Researcher: The target is the divalent-cation tolerance protein CutA from Campylobacterales: MKTIIIQTTCSSEEEAENIAKILIEEKFAACIQLSQMKSFYNWDNQFCSDKETLLNIKTRKKHFKKIKSKIKELHSYDVPEIIQLDISKSSKKYLKFIKDNTI

The starting binder is a nanobody: EVQLVESGGGLVQPGRSLTLSCAASGFLSSNQQVGWYRQAPGKQRELVAAIRYTVTYYADSVKGRFTISRDNAKNSIYLQMNSLRPEDTALYYCARLFRFKPSWTVLVWGQGTQVTVSS

A model of the two together, with the target as the first chain:
Amino acid sequence: MKTIIIQTTCSSEEEAENIAKILIEEKFAACIQLSQMKSFYNWDNQFCSDKETLLNIKTRKKHFKKIKSKIKELHSYDVPEIIQLDISKSSKKYLKFIKDNTI
Amino acid sequence: EVQLVESGGGLVQPGRSLTLSCAASGFLSSNQQVGWYRQAPGKQRELVAAIRYTVTYYADSVKGRFTISRDNAKNSIYLQMNSLRPEDTALYYCARLFRFKPSWTVLVWGQGTQVTVSS
């Protein structure tokens, strides 16, 4: 079983919590951690600085496309950040936790 | 090219309700961000409400009083404005929007419809 972290960012903690709740309740993810961050980027020829909430979504690699589709529908952004980080190794008991809490 | 035409503006007394409509000439899919801006006299345009799929945004000044909705079959966007106040007096614009991170960009503006709230 291959496991991944999927990262996305939201404009508010409330939005991030709603997405996290749905993904956990539907068992597409085993654990989702939220953290506050500041994003710096260029958009529309302007330098931008915003507060965002990061979601780190621990799941099976096979769920990437389903989770991407869910995030696109639930997110307020038109182009939400959705990236995959591969987990090269995980402790056996944590791997079992992911297996037991995802479909 | 999508064109947006607003209707439903007018003169209303404080505390009353008004529904604004926005007809789109081109196809609008549910994943496309649409919304309403307003411009009060002497002020800059401000985003009032937006919707994409079922995800909504409201400015703090209108939360609980205004409701945005869309009817994809009629290719239309609505703004239900309840408990209107004199401060809601503005030219209201329907807009096709894009949200990249927290930032809002207007892709298409409507022509605007005037809402005046006064005794």
């Amino acid at each position: 079983m291959k496991t991944i972290i999927i990262q996305t960012t939201c404009s508010s903690e409330e939005e991030a919590e709603n997405i996290a709740k749905i993904l956990i309740e539907e068992k597409f993810a085993a654990c989702i951690q939220l953290s506050q961050m500041k994003s710096f980027y260029n958009w529309d020829n302007q330098f931008c600085s915003d507060k965002e909430t990061l979601l780190n979504i621990k799941t099976r690699k096979k769920h990437f496309k389903k989770i991407k589709s869910k995030i696109k529908e639930l997110h307020s952004y038109d182009v939400p950040e959705i990236i995959q980080l591969d987990i090269s190794k995980s402790s056996k008991k944590y791997l079992k936790f992911i297996k037991d809490n995802t479909i | 090219e999508v064109q947006l035409v607003e209707s439903g503006g007018g003169l209303v007394q404080p505390g009353r309700s008004l529904t604004l409509s926005c007809a789109a000439s081109g196809f609008l899919s549910s994943n496309q961000q649409v919304g309403w801006y307003r411009q009060a006299p002497g002020k800059q345009r401000e985003l009032v409400a937006a919707i994409r799929y079922t995800v909504t945004y409201y400015a703090d000044s209108v939360k609980g009083r205004f409701t945005i909705s869309r009817d994809n079959a009629k290719n239309s966007i609505y703004l239900q404005m309840n408990s209107l106040r004199p401060e809601d007096t503005a030219l209201y614009y329907c807009a096709r929007l894009f949200r990249f991170k927290p930032s809002w960009t207007v892709l298409v503006w409507g022509q605007g419809t005037q809402v005046t709230v006064s005794s």

Where do they meet?

Modeller: The nanobody's CDR3 lies across the target's aromatic Y41, W43 and Y77 and acidic D50, E52 and E81. CDR1 and CDR2 meet the target stretch from K72 to D78. Numbering is sequential along each chain, not an antibody scheme. All structures and binding outcomes here are computed rather than measured.

Researcher: With that nanobody as the baseline, what does R52L+Y53P+S103K do?

Modeller: Predicted affinity is about unchanged, so the baseline stays. K103 trades a hydrogen bond to target Y41 for a salt bridge to D50, while L52 loses arginine's bonds to the target backbone and D78. Gains and losses may cancel.

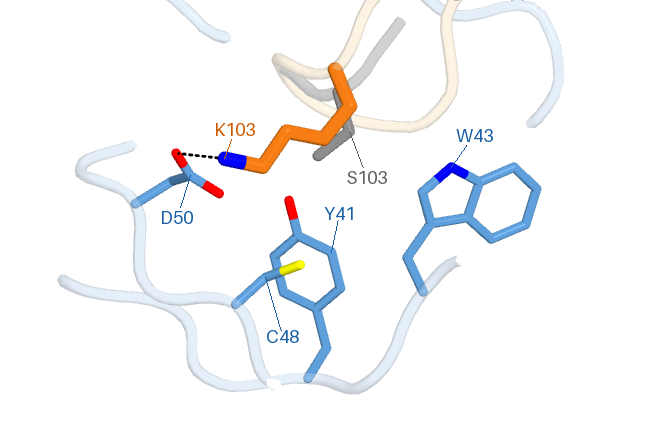
S103K near target Y41, W43, C48 and D50, with the old side chain gray, the new orange and the target blue. Dashes in these pictures mark polar contacts in a single prediction; the text counts only contacts that most of the models share.

Researcher: And Y53R+R99Y?

Modeller: Predicted affinity decreases. R53 still touches target E73, and Y99 moves its side-chain hydrogen bond from target S76 to S11. Binder Q33 and R52 lose their polar links to target D78, which may be the cost.

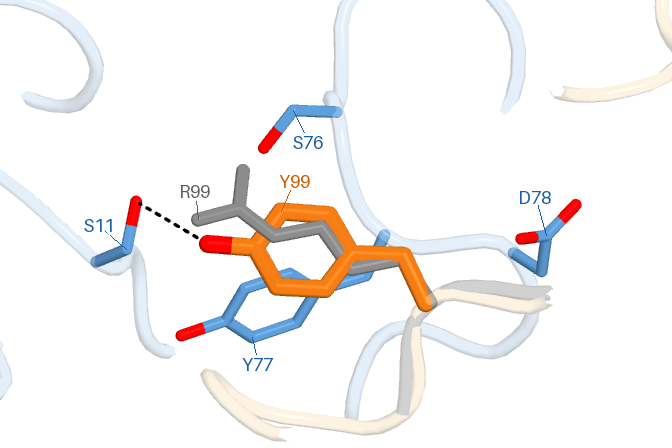
R99Y beside target S11, S76, Y77 and D78.

Researcher: What about Y57N+K101R?

Modeller: This is more likely to bind, by the model, and becomes the baseline. R101 keeps lysine's salt bridges to target E52 and E81 and its contacts with Y41 and Y77, adding a hydrogen bond to T9. N57 only grazes target S76, so arginine's broad, bond-donating tip is the likelier cause, though the trial doesn't isolate it.

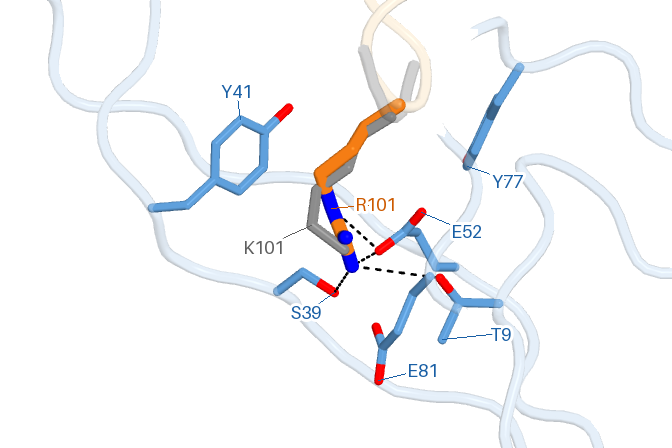
K101R among target T9, Y41, E52, Y77 and E81.

Researcher: How does R52Y+L97F+F100T fare?

Modeller: Predicted affinity decreases sharply, and no reliable pose emerges. The mutations remove the charge that pairs with target D78 and the ring resting on Y41 and W43. Either loss could matter, as could the bulkier binder F97.

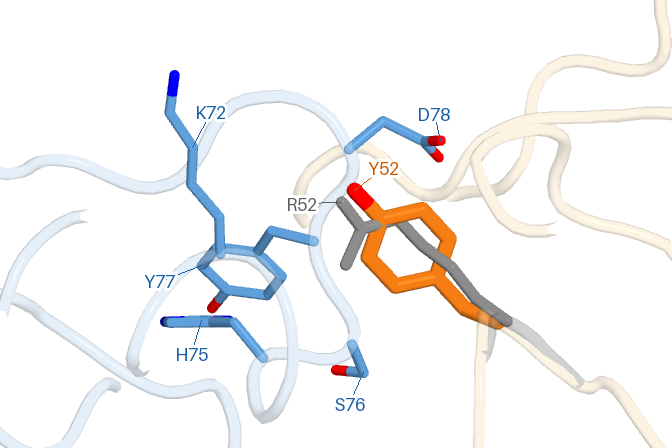
R52Y laid onto the earlier design's pose, near target K72, H75 and D78.

Researcher: And S30P+Y53N+P102F?

Modeller: Predicted affinity increases, and all three carry forward. N53 hydrogen-bonds to the backbone of target E73, where tyrosine only leans against the residue. F102 keeps target S11 and D50 but loses E52 and Y77, while P30 has no lasting contact. Binder F100 also reaches target V79. The new bond plausibly helps, but credit can't be assigned.

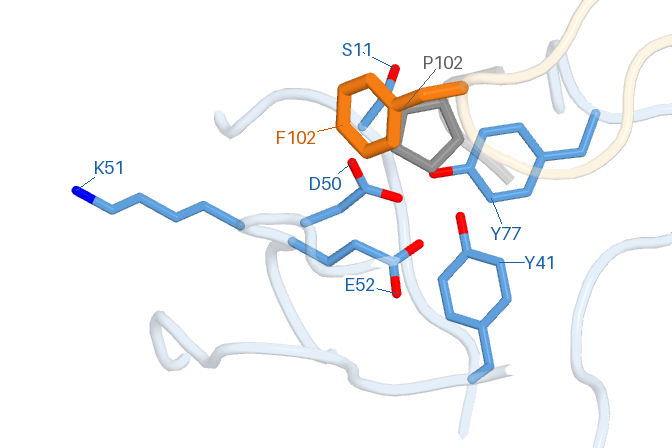
P102F near target S11, D50, E52 and Y77.

Researcher: What happens with R99K+R101L+S103D?

Modeller: By the model, it is far less likely to bind, and its placement is uncertain. Leucine cannot form R101's salt bridges to target E52 and E81, lysine shortens the binder's reach at 99, and aspartate brings negative charge toward an acidic surface.

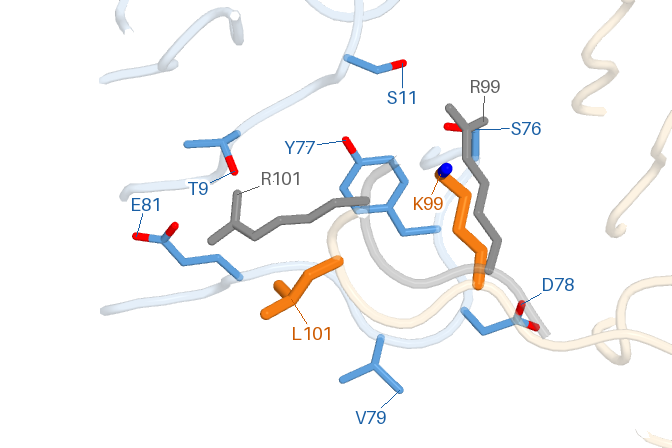
R99K+R101L with target T9, S11, S76, Y77 and E81.

Researcher: And Q33K+N53Y+R99K?

Modeller: There is a large decrease in predicted affinity. K33 gains a salt bridge to target D78, but Y53 loses the bond to target E73. K99 keeps its backbone bonds to target D78 while losing S11, S76 and Y77. The added charge pair apparently cannot compensate.

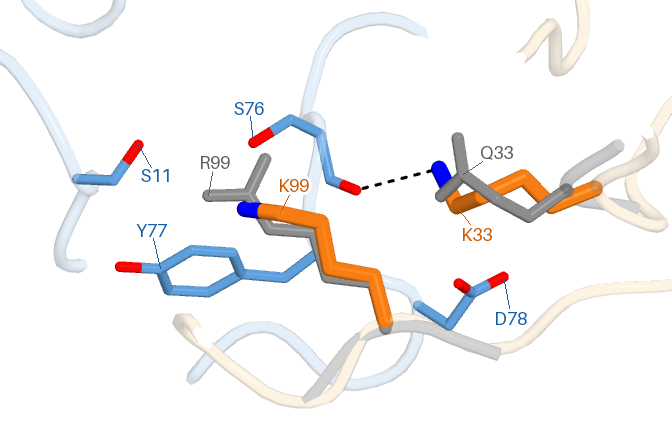
Q33K+R99K beside target S11, S76, Y77 and D78.

Researcher: What does Q33S+F102P+S103R give?

Modeller: Predicted affinity increases, making this the baseline. R103 forms a salt bridge to target D50 and lies against C48. The restored P102 regains target E52 and Y77, and S33 still bonds to target D78, though not S76. Positive charge near target D50 seems suitable, but the proline may contribute too.

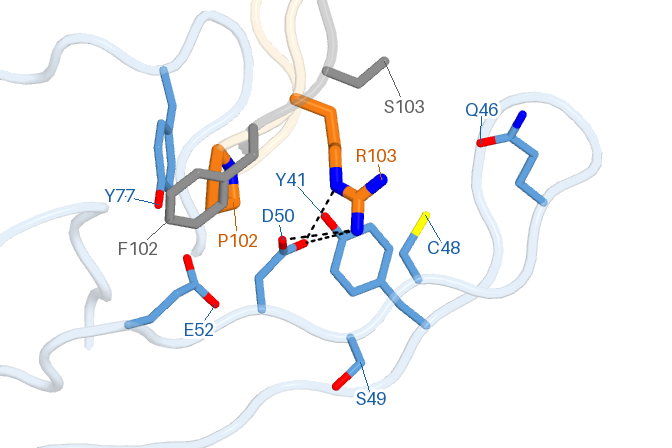
F102P+S103R near target C48, D50, E52 and Y77.

Researcher: How about R101G+P102L+R103E?

Modeller: It is much less likely to bind, by the model. G101 has no side chain to sustain arginine's network, and E103 puts a like charge beside target D50. L102 gains a backbone bond to that aspartate, but binder R52 loses its bridge to target D78.

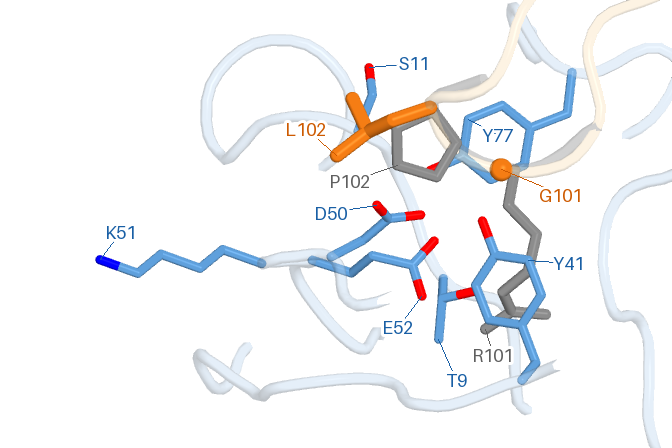
R101G+P102L with target T9, Y41, D50, E52 and Y77.

Researcher: And F100E+R101S+R103Y?

Modeller: Predicted affinity decreases steeply, with no dependable pose to inspect. Removing both arginines and replacing a nonpolar ring with an acid probably mismatches this acidic, aromatic surface.

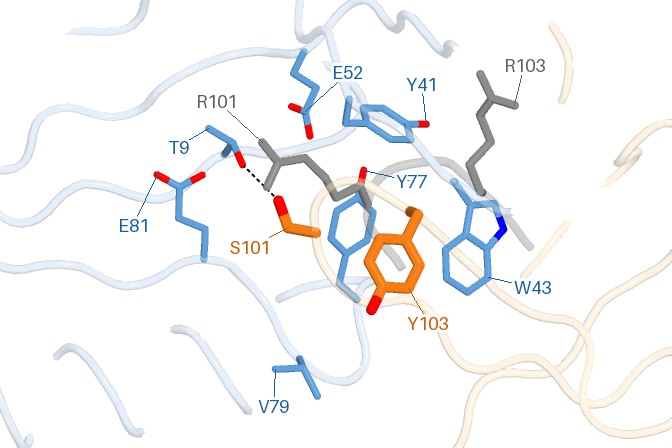
R101S+R103Y with target Y41, W43, E52 and E81.

Researcher: What about R52N+V55I+P102A?

Modeller: The model makes binding far less likely. N52 bonds to the backbone of target S76 but loses K72, H75 and D78. I55 retains only target S76, and A102 only target D50. Binder S33 and N53 also lose their hydrogen bonds, suggesting a wider loosening.

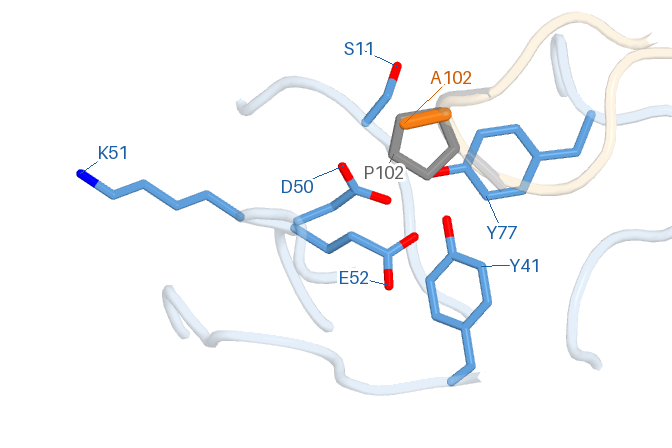
P102A near target S11, D50, E52 and Y77.

Researcher: And N53R+F98Y+F100L?

Modeller: Predicted affinity decreases greatly. Y98 and L100 both keep target W43 but lose V79, so the phenylalanines may fit this nonpolar patch better. However, R53 also forfeits the bond to target E73, and binder R52 its bridge to target D78.

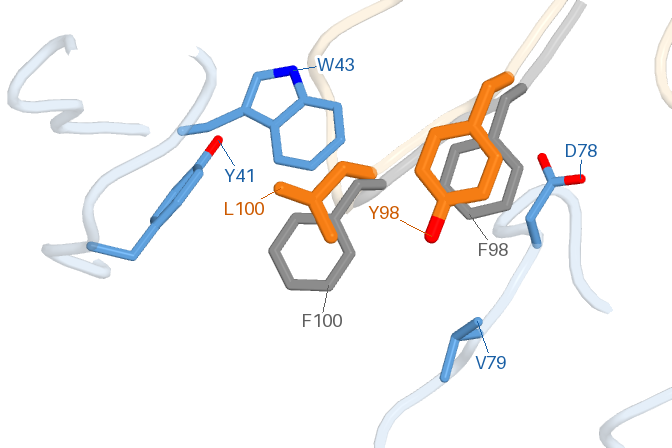
F98Y+F100L against target Y41, W43, D78 and V79.

Researcher: What does S33H+T105V do?

Modeller: Binding becomes much less likely, by the model. H33 bonds to target S76 and D78, and V105, like threonine, only brushes target W43. Binder P102 loses target S11 and E52, but the contacts don't readily explain so large a drop.

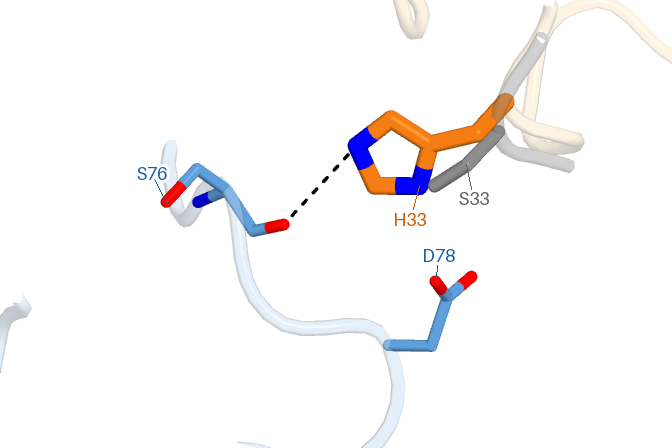
S33H beside target S76 and D78.

Researcher: And N53L+V55H+N57T?

Modeller: Predicted affinity decreases markedly. H55 and T57 keep their predecessors' contacts, but leucine's side chain cannot hydrogen-bond to target E73, and binder R99 loses target S11. Those lost bonds may be only part of the reason.

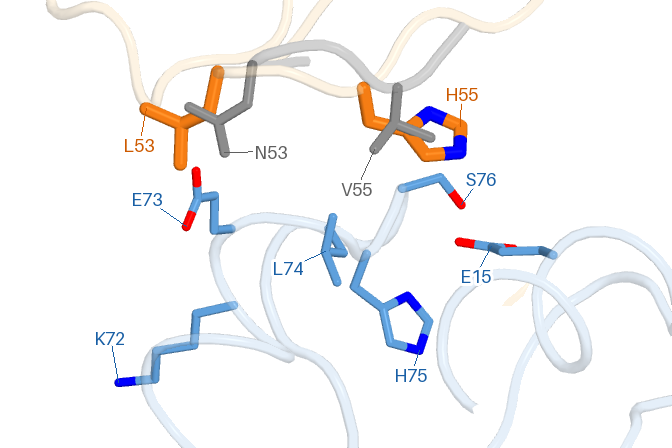
N53L+V55H along target E73, L74, H75 and S76.

Researcher: How does S33D+L97K+R101K fare?

Modeller: It is far less likely to bind, by the model. The pose shifts, and K101 holds only target Y41 and E52. D33 loses target D78, plausibly through repulsion, and binder R96 replaces binder R52 as that acid's partner. The starting design also has K101, so lysine alone probably doesn't explain the shift.

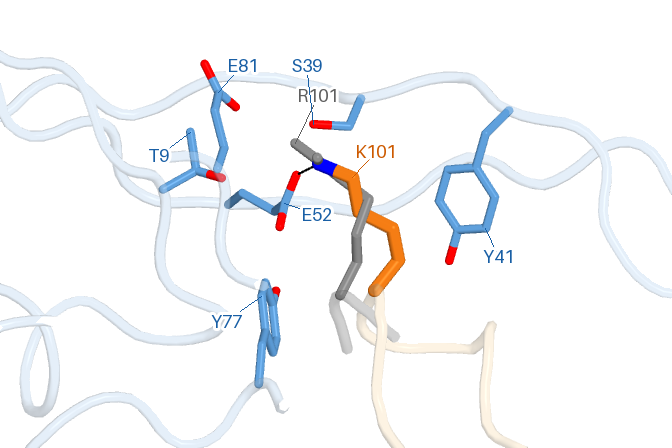
R101K among target T9, S39, Y41, E52, Y77 and E81.

Researcher: And N31D+R101G+P102R?

Modeller: A large decrease in predicted affinity follows. R102 bonds to the backbone of target K51 but doesn't take over R101's salt bridges, while D31 stays peripheral. An arginine one position along seems to be no substitute.

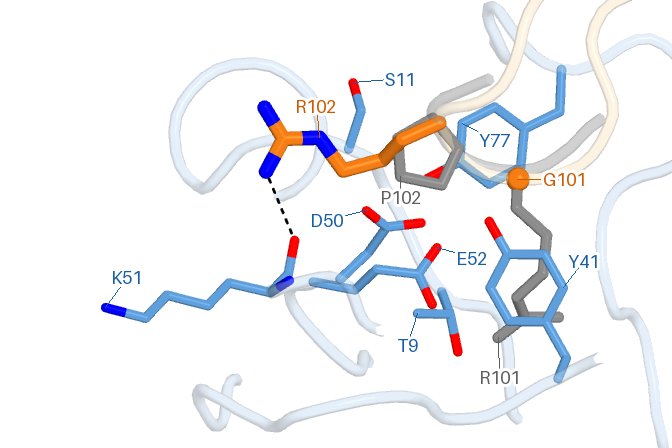
R101G+P102R near target D50, K51, E52 and Y77.

Researcher: What about N53H+F98H+R101W?

Modeller: Predicted affinity decreases sharply, and the model cannot place the binder with confidence. Tryptophan offers bulk without charge to target E52 and E81, and H98 is more polar than the ring it replaces against target W43 and V79. Either could contribute, as could losing binder N53.

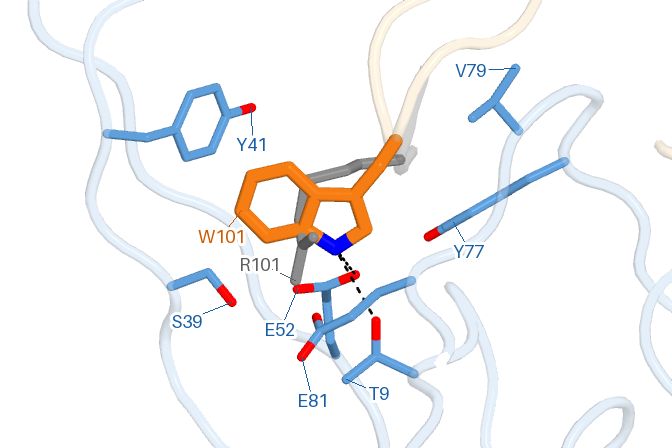
R101W with target Y41, E52, Y77 and E81.

Researcher: Which design is best overall?

Modeller: The one carrying S30P+Q33S+Y53N+Y57N+K101R+S103R. By the model, it is far more likely to bind than the start, and its interface is confidently predicted. Its sequence is: EVQLVESGGGLVQPGRSLTLSCAASGFLSPNQSVGWYRQAPGKQRELVAAIRNTVTNYADSVKGRFTISRDNAKNSIYLQMNSLRPEDTALYYCARLFRFRPRWTVLVWGQGTQVTVSS

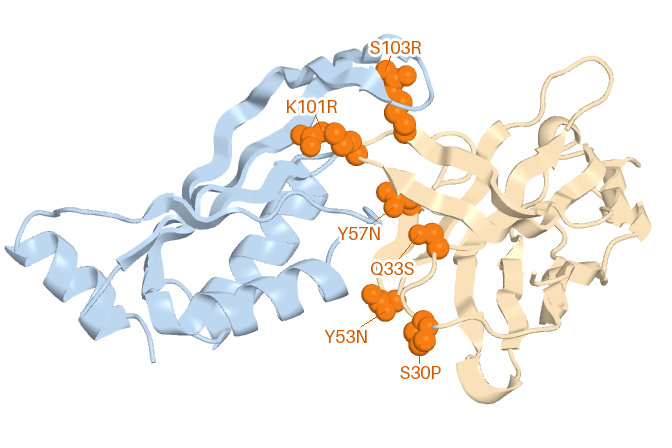
The final complex, with the target pale blue, the binder pale orange and side chains that differ from the start as orange spheres.

Researcher: So what does this target want from a binder?

Modeller: The predictions favor a positively charged, aromatic CDR3. R101 reaches target E52 and E81 while bonding to T9 and S39, and R103 pairs with target D50. R99 bonds to target S11 and S76, with its backbone holding D78. F98 and F100 cover target W43 and V79, and P102 fits against target E52 and Y77.

In the other loops, they favor R52 and the small, polar S33 at target D78, N53 for the backbone of target E73, and V55 against target L74 to S76. They disfavor acids facing target D50 or D78, replacing the binder's arginines, and swapping its phenylalanines even for similar residues. Because the mutations come in groups, each preference remains an inference.